# Substitutions in a minibinder against a GspE N-terminal domain protein

The surface covered by this binder spans helix, strand and loop, with aliphatic and aromatic side chains interspersed among charged ones. It belongs to the type II secretion system protein GspE N-terminal domain-containing protein of a Planctomycetota bacterium.

Target sequence: MSSFNRTPRPKLGEILIDMGLVTEEQVQQALGVQETTKETLGSIMVDMGCLSDSDFTRTLVMEYQLPYIILENYELDEELASLLSAEFLHSHKLLPFDRIGDTLLCAVTEVPREEILEEITRQTGCKPGLYAASLSEVNRYLSHLAPLKQQVPAEAVDQS

Starting binder, 63 residues: RRRRRRRRLERVLEKLARLYPRVIRSYGSEPAAQIFSREEREQYLGYFLEHLAEILEDFFESQ

This is the structural model for those sequences.
């Protein structure tokens, strides 16, 4: 039984349990980690070793009926990453990669809630068009194109 | 009005012409085949085609 004030189980967690890829225990553990890190649920569960990047990516595509893109094969419009704050992009694991007409194409590793999609539209004037991409690719491109302004020791940065 | 709409449509079509080969190339690629079955890849191409239609529909609704 969940604690005190139930933390609602997100749809993604329910889907993963129903597919037998993770347990309810693992989802609750990941939700606890999420409270302190503000990472997305899928990112946390992959980092915990609960499921593979591939199983997660397949789940995202098939269960949310999203087109799939391999970012490495795409000529990204790198300036689009500045349309939204780095904190916003990292919080939602979302990367704008092109704009076509009034649609902003966004690589995602979860489907954002409606209020987040509305926020994107408010800030950019564009309707988000969602494409599933692997968690590892999205993380890599976000680190490069939208680095967080954290106090990172210069020596730690030098290792990359 | 129709000239501006035509020029905007042409830009949308140019962008779609860039996007389409990238998604189709992924469909036949080894990385996609390692994640998705053939039937699953056909499904997500369907989702992609739906998204292309949505882009065009949104364009016409905004004109």
């Amino acid at each position: 039984m969940s604690s005190f004030n139930r933390t609602p189980r997100p749809k993604l967690g329910e889907i993963l349990i129903d597919m037998g890829l993770v347990t309810e225990e693992q989802v609750q553990q990941a939700l606890g980690v999420q409270e302190t890190t503000k990472e997305t649920l899928g990112s946390i569960m992959v980092d915990m070793g609960c499921l593979s990047d591939s199983d997660f990516t397949r789940t995202l595509v098939m269960e949310y009926q999203l087109p799939y893109i391999i970012l490495e094969n795409y000529e990204l419009d790198e300036e689009l990453a500045s349309l939204l704050s780095a904190e916003f992009l990292h919080s939602h694991k979302l990367l704008p990669f092109d704009r076509i007409g009034d649609t902003l194409l966004c690589a995602v590793t979860e489907v954002p809630r409606e209020e987040i999609l509305e926020e994107i539209t408010r800030q950019t004037g564009c309707k988000p068009g969602l494409y599933a991409a692997s968690l590892s690719e999205v993380n890599r491109y976000l680190s490069h194109l939208a680095p967080l302004k954290q106090q990172v020791p210069a020596e730690a940065v030098d290792q990359s | 009005r129709r000239r501006r709409r035509r020029r905007r449509l042409e830009r949308v079509l140019e962008k779609l012409a860039r996007l389409y080969p990238r998604v189709i190339r992924s469909y036949g690629s080894e990385p996609a085949a390692q994640i998705f079955s053939r039937e699953e890849r056909e499904q997500y191409l369907g989702y992609f085609l739906e998204h292309l239609a949505e882009i065009l529909e949104d364009f016409f609704e905004s004109q």

The binder's first helix lay against target Ile70, Tyr74, Asp98 and Ile100. Its second helix and the following loop met the target helix bearing Arg58, while its third ran from target Met62 past Pro67 to Tyr131 and Lys127.

All structures were computer models, and effects on binding were predicted from them, not measured. Each design was made from the best one so far, called the parent.

## 1. R22Y/F36Y/H51Y

The substitutions R22Y/F36Y/H51Y were predicted to diminish binding greatly. In the parent, Arg22 of the first helix formed a salt bridge with target Glu75, loop residue Phe36 rested against target Arg58, Val61, Met62 and Tyr68, and His51 of the third helix hydrogen-bonded to target Tyr131. The variant could not be placed reliably on the target, and no single tyrosine could be blamed. The parent was retained.

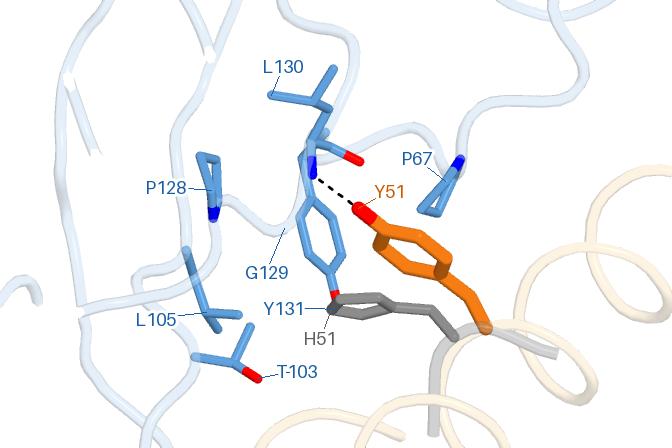
H51Y near target Pro67, Gly129 and Tyr131, with the old side chain gray, the new one orange and target residues blue. Each close-up shows one of several predicted models, with close polar atoms joined by dashes; the text follows the consensus of the predictions, so the two can differ.

## 2. K15R/L19I/Y44L

With K15R/L19I/Y44L, predicted affinity was lower. The binder shifted on the target. In its first helix, Arg15 kept the salt bridge to target Asp98 but lost lysine's contacts with Ile100 and the Arg99 backbone. Ile19 met target Tyr74 and Glu75, giving up leucine's contacts with Ile100 and Leu105. In the third helix, Leu44 kept target Val61 but lost Met62 and Tyr68. Reduced nonpolar packing may have outweighed new polar bonds to target Asp98, and the design was set aside.

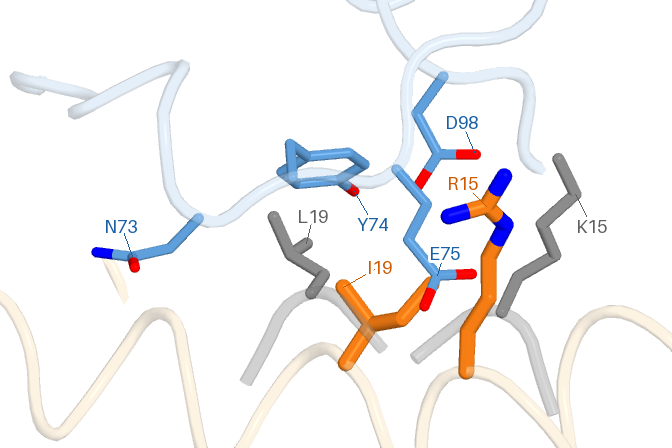
L19I and K15R near target Tyr74, Glu75 and Asp98, with the old binder superimposed on the new pose.

## 3. S26Q

S26Q, in the first helix, was predicted to boost binding. Serine had touched target Ile70, whereas glutamine lay against both Ile69 and Ile70 and hydrogen-bonded to the Ile70 backbone. Its greater length probably brought the amide within reach of the main chain while adding surface for packing. Binder Gln43 also gained contact with target Met62. This design became the parent.

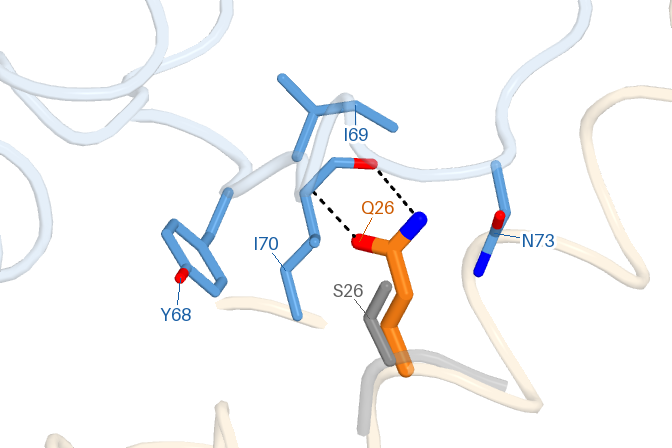
S26Q beside target Tyr68, Ile69, Ile70 and Asn73.

## 4. V12Q/S29M/Y47H

After V12Q/S29M/Y47H, the modelled interaction became much weaker. Binder Val12, in the first helix, and Ser29, in a loop, had only grazed the target, but Tyr47 of the third helix had covered target Val61, Gln65, Leu66 and Pro67. Losing that broad ring was a plausible cause, although it was not tested alone and the variant had no dependable bound arrangement. None of the substitutions was kept.

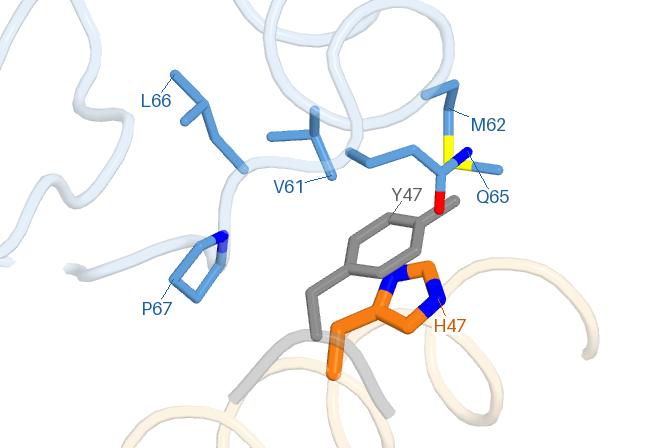
Y47H with target Val61, Gln65, Leu66 and Pro67.

## 5. Y44A

Y44A left predicted affinity essentially unchanged. Tyrosine had reached from the third helix to target Val61 and Tyr68, while alanine merely brushed Val61 and Pro67. Meanwhile, binder Tyr27 gained packing and a backbone hydrogen bond with target Tyr68, and binder Phe48 met target Pro67. These gains may have offset both the missing ring and a lost hydrogen bond from binder Arg22 to target Asn73. The parent kept Tyr44.

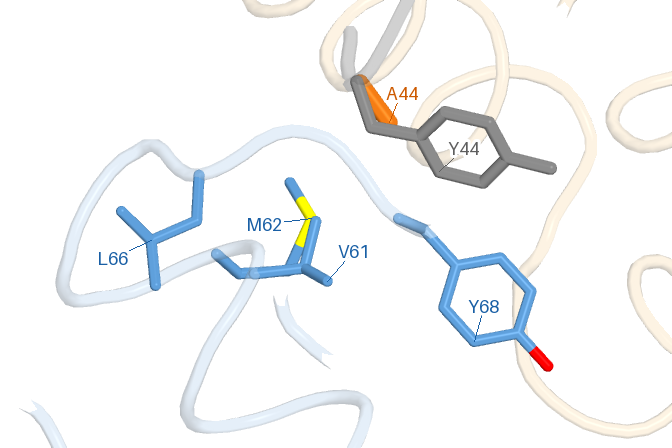
Y44A facing target Val61, Met62, Leu66 and Tyr68.

## 6. L16F/Q26M/A32V

For L16F/Q26M/A32V, predicted affinity was far lower. Binder Phe16 still met target Ile100, and Val32 in the second helix made fuller contact with target Tyr68 and Ile70 than alanine had. Met26 preserved packing against target Ile69 and Ile70 but, lacking an amide, lost the backbone hydrogen bond. Binder Leu19 also left target Ile100 and Leu105. Either loss could have contributed, and the parent stood.

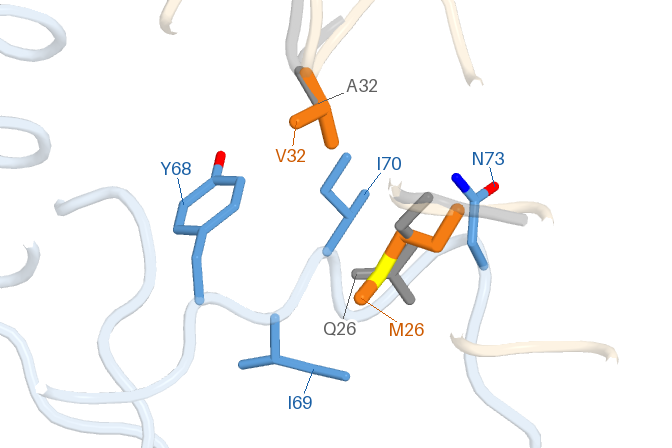
Q26M and A32V beside target Tyr68, Ile69 and Ile70.

## 7. Y44H

Y44H made the modelled interaction much weaker. Histidine retained contact with target Val61 but not Tyr68. That loss alone did not explain the result, since alanine had also given up this contact at no apparent cost. Perhaps a polar ring was poorly suited to the site, or the compensation from binder Tyr27 seen with alanine was missing. The substitution was discarded.

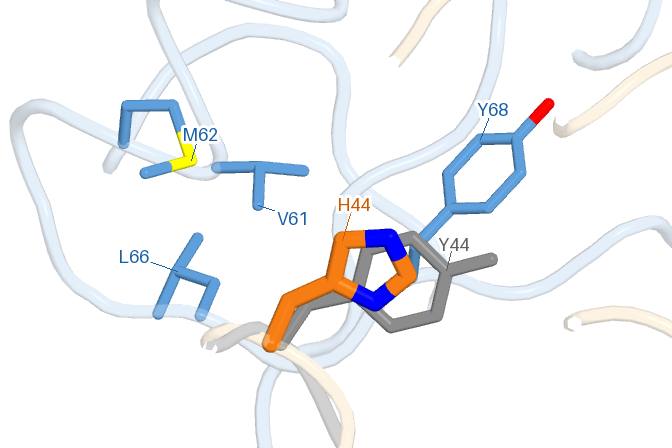
Y44H facing target Val61, Met62, Leu66 and Tyr68.

## 8. E40R

The charge reversal E40R was predicted to diminish binding sharply. Glu40, in the binder's third helix, had lain against target Arg58 and Met62. Arginine would put a positive charge beside another, so repulsion was a reasonable inference, though the variant's placement was too uncertain to confirm it. Glu40 stayed.

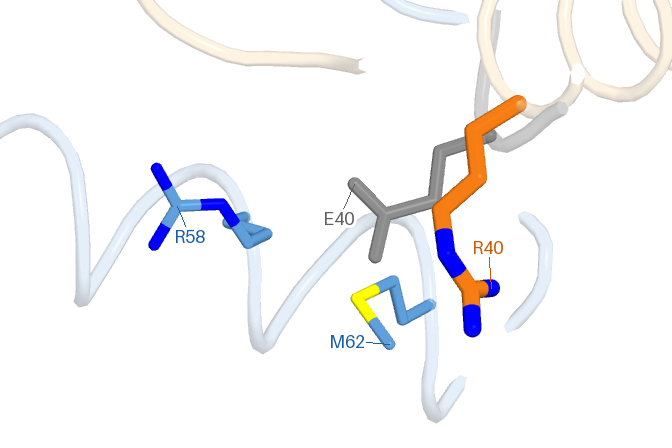
E40R next to target Arg58 and Met62.

## 9. R22F/P31E/I55V

With R22F/P31E/I55V, predicted affinity was higher. Binder position 22 gave up its salt bridge to target Glu75 and its hydrogen bond to the Asn73 backbone, and the new phenyl ring spread across target Ile69, Ile70, Asn73 and Tyr74. In the second helix, Glu31 skimmed target Ile70 as proline had, and in the third, Val55 kept isoleucine's contacts with target Ile100 and Thr103. Burial of the ring on a largely nonpolar patch was the likeliest explanation, but its effect was not isolated. All three substitutions passed into the new parent.

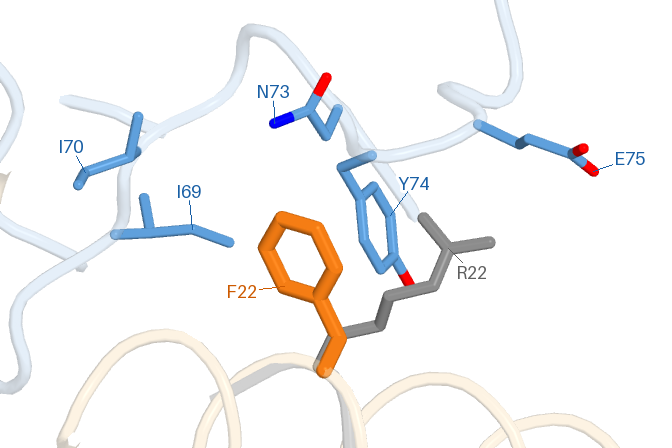
R22F among target Ile69, Ile70, Asn73, Tyr74 and Glu75.

## 10. Q26Y/Y44D/V55L

Q26Y/Y44D/V55L greatly weakened the modelled interaction. Binder Tyr26 touched target Tyr68 but lost glutamine's packing on Ile69 and Ile70 and its hydrogen bonds, which in this parent reached the backbone of both Tyr68 and Ile70. Asp44 bonded to the target Tyr68 backbone, yet brought a charge against nonpolar Val61 and Pro67. Leu55 kept valine's partners, while binder His51 lost its hydrogen bond to target Tyr131. Several penalties may have combined, and the design was dropped.

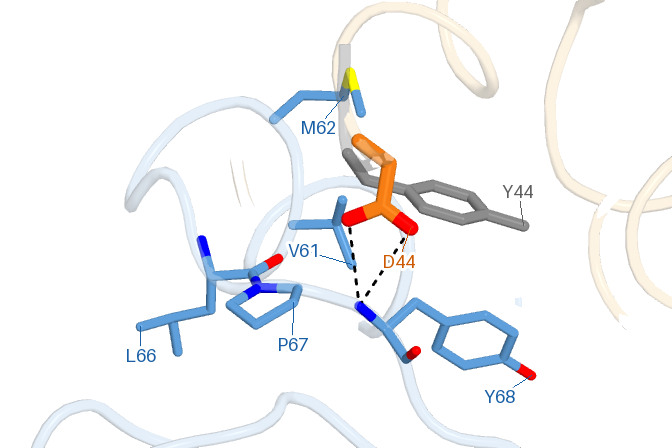
Y44D near target Val61, Pro67 and Tyr68.

## 11. Y44A

Y44A, now made in the parent carrying Phe22, had no appreciable effect on predicted binding. The ring's packing against target Val61 and Tyr68 gave way to glancing contacts with Val61, Met62 and Pro67. Binder Tyr27 again met target Tyr68, supporting the idea that it could partly stand in for the missing ring. The parent was unchanged.

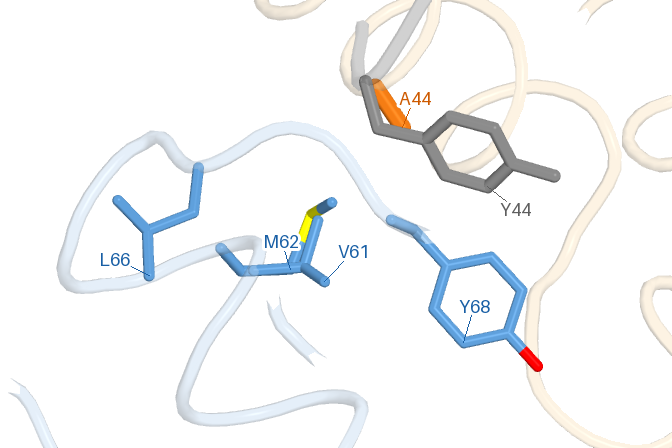
Y44A beside target Val61, Met62, Leu66 and Tyr68.

## 12. I35Q

I35Q, in the second helix, was predicted to diminish binding. Isoleucine had sat against Ser54 and Arg58 of the target helix, whereas glutamine scarcely reached target Arg58 and Ile70. Binder Leu16 also lost contact with target Ile100. The flexible amide side chain apparently surrendered packing without forming a bond in exchange, and it was not adopted.

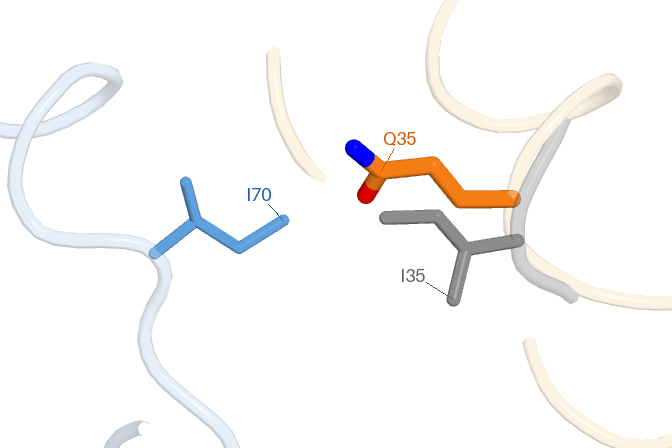
I35Q near target Ile70, with the old binder superimposed on the new pose.

## 13. H51N

Following H51N, predicted affinity was much lower. Histidine had fitted against Gly129 and Tyr131 of a target strand and hydrogen-bonded to Tyr131. Asparagine instead touched target Pro67 and bonded to the Leu130 backbone. Farther away, binder Lys15 lost its bond to target Arg99, and binder Glu40 its contact with target Arg58. The site seemed to need the ring's shape and reach as well as its polarity, and His51 was retained.

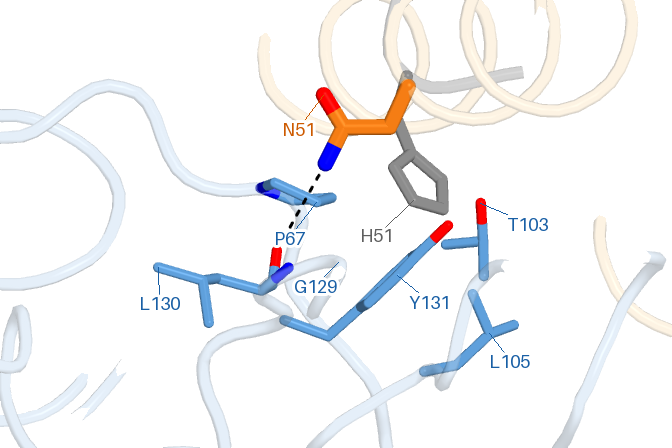
H51N among target Pro67, Gly129, Leu130 and Tyr131.

## 14. D58I

With D58I, the modelled interaction was about as strong as before. The third helix lost its salt bridge to target Lys127, but isoleucine leaned against that lysine and target Asp102. Binder Leu19 regained target Ile100, and binder Ser62 hydrogen-bonded to target Asp102. These contacts may have balanced the lost ion pair. The parent kept Asp58.

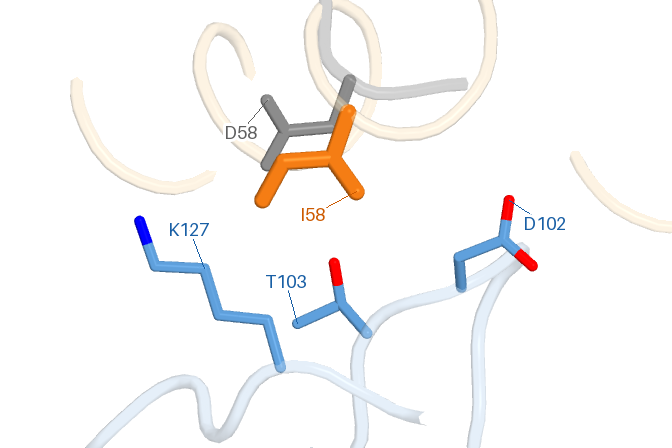
D58I beside target Asp102, Thr103 and Lys127.

## 15. F22Y

F22Y was predicted neither to boost nor to diminish binding appreciably. Tyrosine preserved the ring contacts with target Ile69, Asn73 and Tyr74, and exchanged packing on Ile70 for hydrogen bonds to the Ile70 and Tyr74 backbone. A hydroxyl must shed water to make such bonds, which may have cancelled their benefit. Phe22 remained.

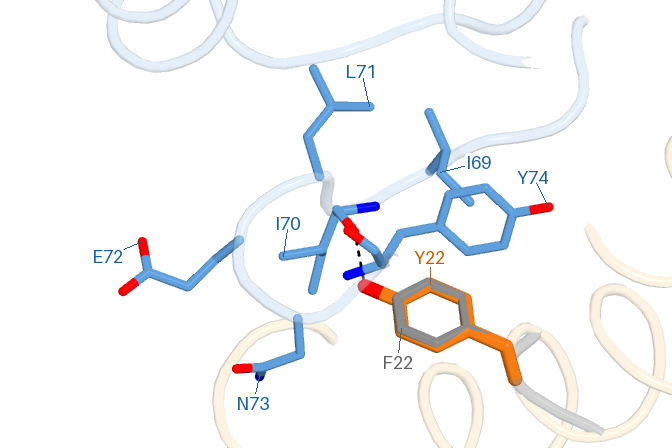
F22Y among target Ile69, Ile70, Asn73 and Tyr74.

## 16. E50R

The charge reversal E50R left predicted affinity at about the parent's level. Glu50, in the binder's third helix, had no persistent target partner, and arginine only brushed target Gln65. Unlike position 40, this site probably lay too far outside the interface for its charge to matter. The substitution was not carried forward.

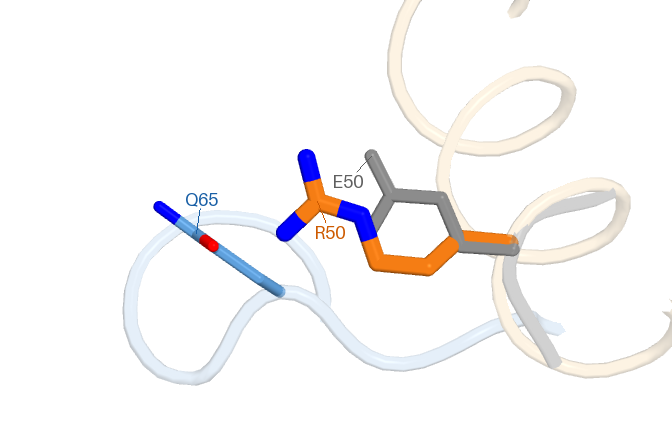
E50R near target Gln65.

## 17. I35R

I35R made little difference to the modelled interaction. Arginine lost isoleucine's packing against target Ser54 and Arg58 but hydrogen-bonded to target Tyr68. Its long side chain thus found a replacement contact where glutamine had not, which may explain their different outcomes. The parent kept Ile35.

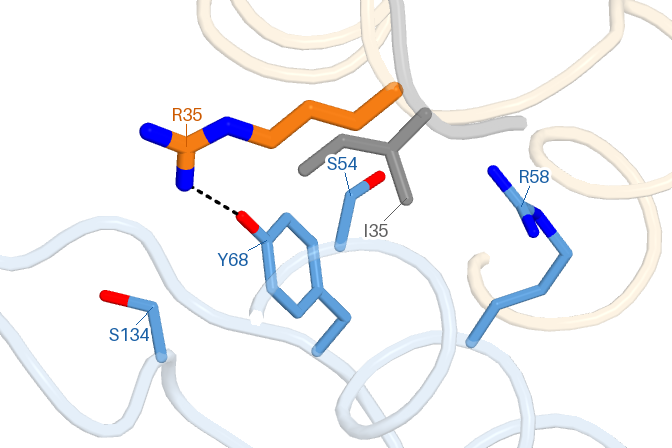
I35R with target Ser54, Arg58, Tyr68 and Ser134.

## The final binder

Design 9 was the best overall. It carried R22F/S26Q/P31E/I55V, and its predicted affinity was higher than that of the starting binder. Its interface was modelled with confidence.

Final sequence: RRRRRRRRLERVLEKLARLYPFVIRQYGSEEAAQIFSREEREQYLGYFLEHLAEVLEDFFESQ

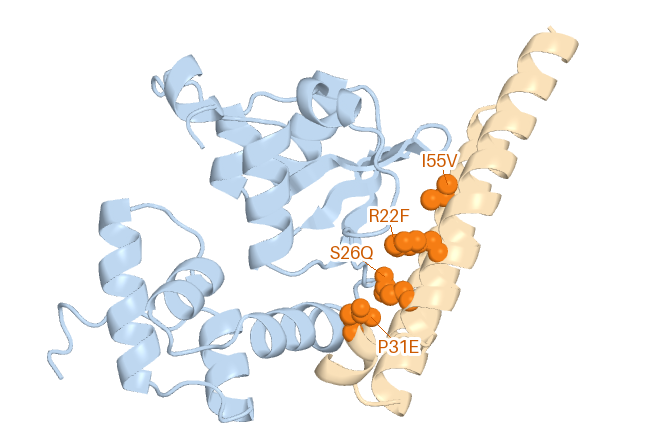
The whole final complex, with the target pale blue, the binder pale orange and the side chains that differ from the start as orange spheres.

## What this target wants from a binder

At the target loop around Ile69, Ile70 and Tyr74, the predictions favored glutamine at binder position 26, where it both packed and bonded to the backbone. They also appeared to favor an aromatic ring at 22, with phenylalanine and tyrosine about equal, although the ring first arrived alongside other substitutions. Single substitutions favored histidine over asparagine at 51, facing target Tyr131, and glutamate over arginine at 40, facing target Arg58. Position 35 accepted either isoleucine's packing or arginine's hydrogen bond.

Binder Lys15, Leu16, Leu19, Phe36, Tyr47, Phe48 and Val55 supplied much of the remaining interface, through a salt bridge at 15 and aliphatic or aromatic packing elsewhere, though none was tested alone. Arginine at 50, isoleucine at 58 and alanine at 44 were tolerated without predicted gain.

The predictions argued most clearly against Arg40, His44 and Asn51 in the binder, and less strongly against Gln35. Combinations that replaced Gln26, Phe36 or Tyr47 also had much lower predicted affinity, so keeping those residues was the cautious choice.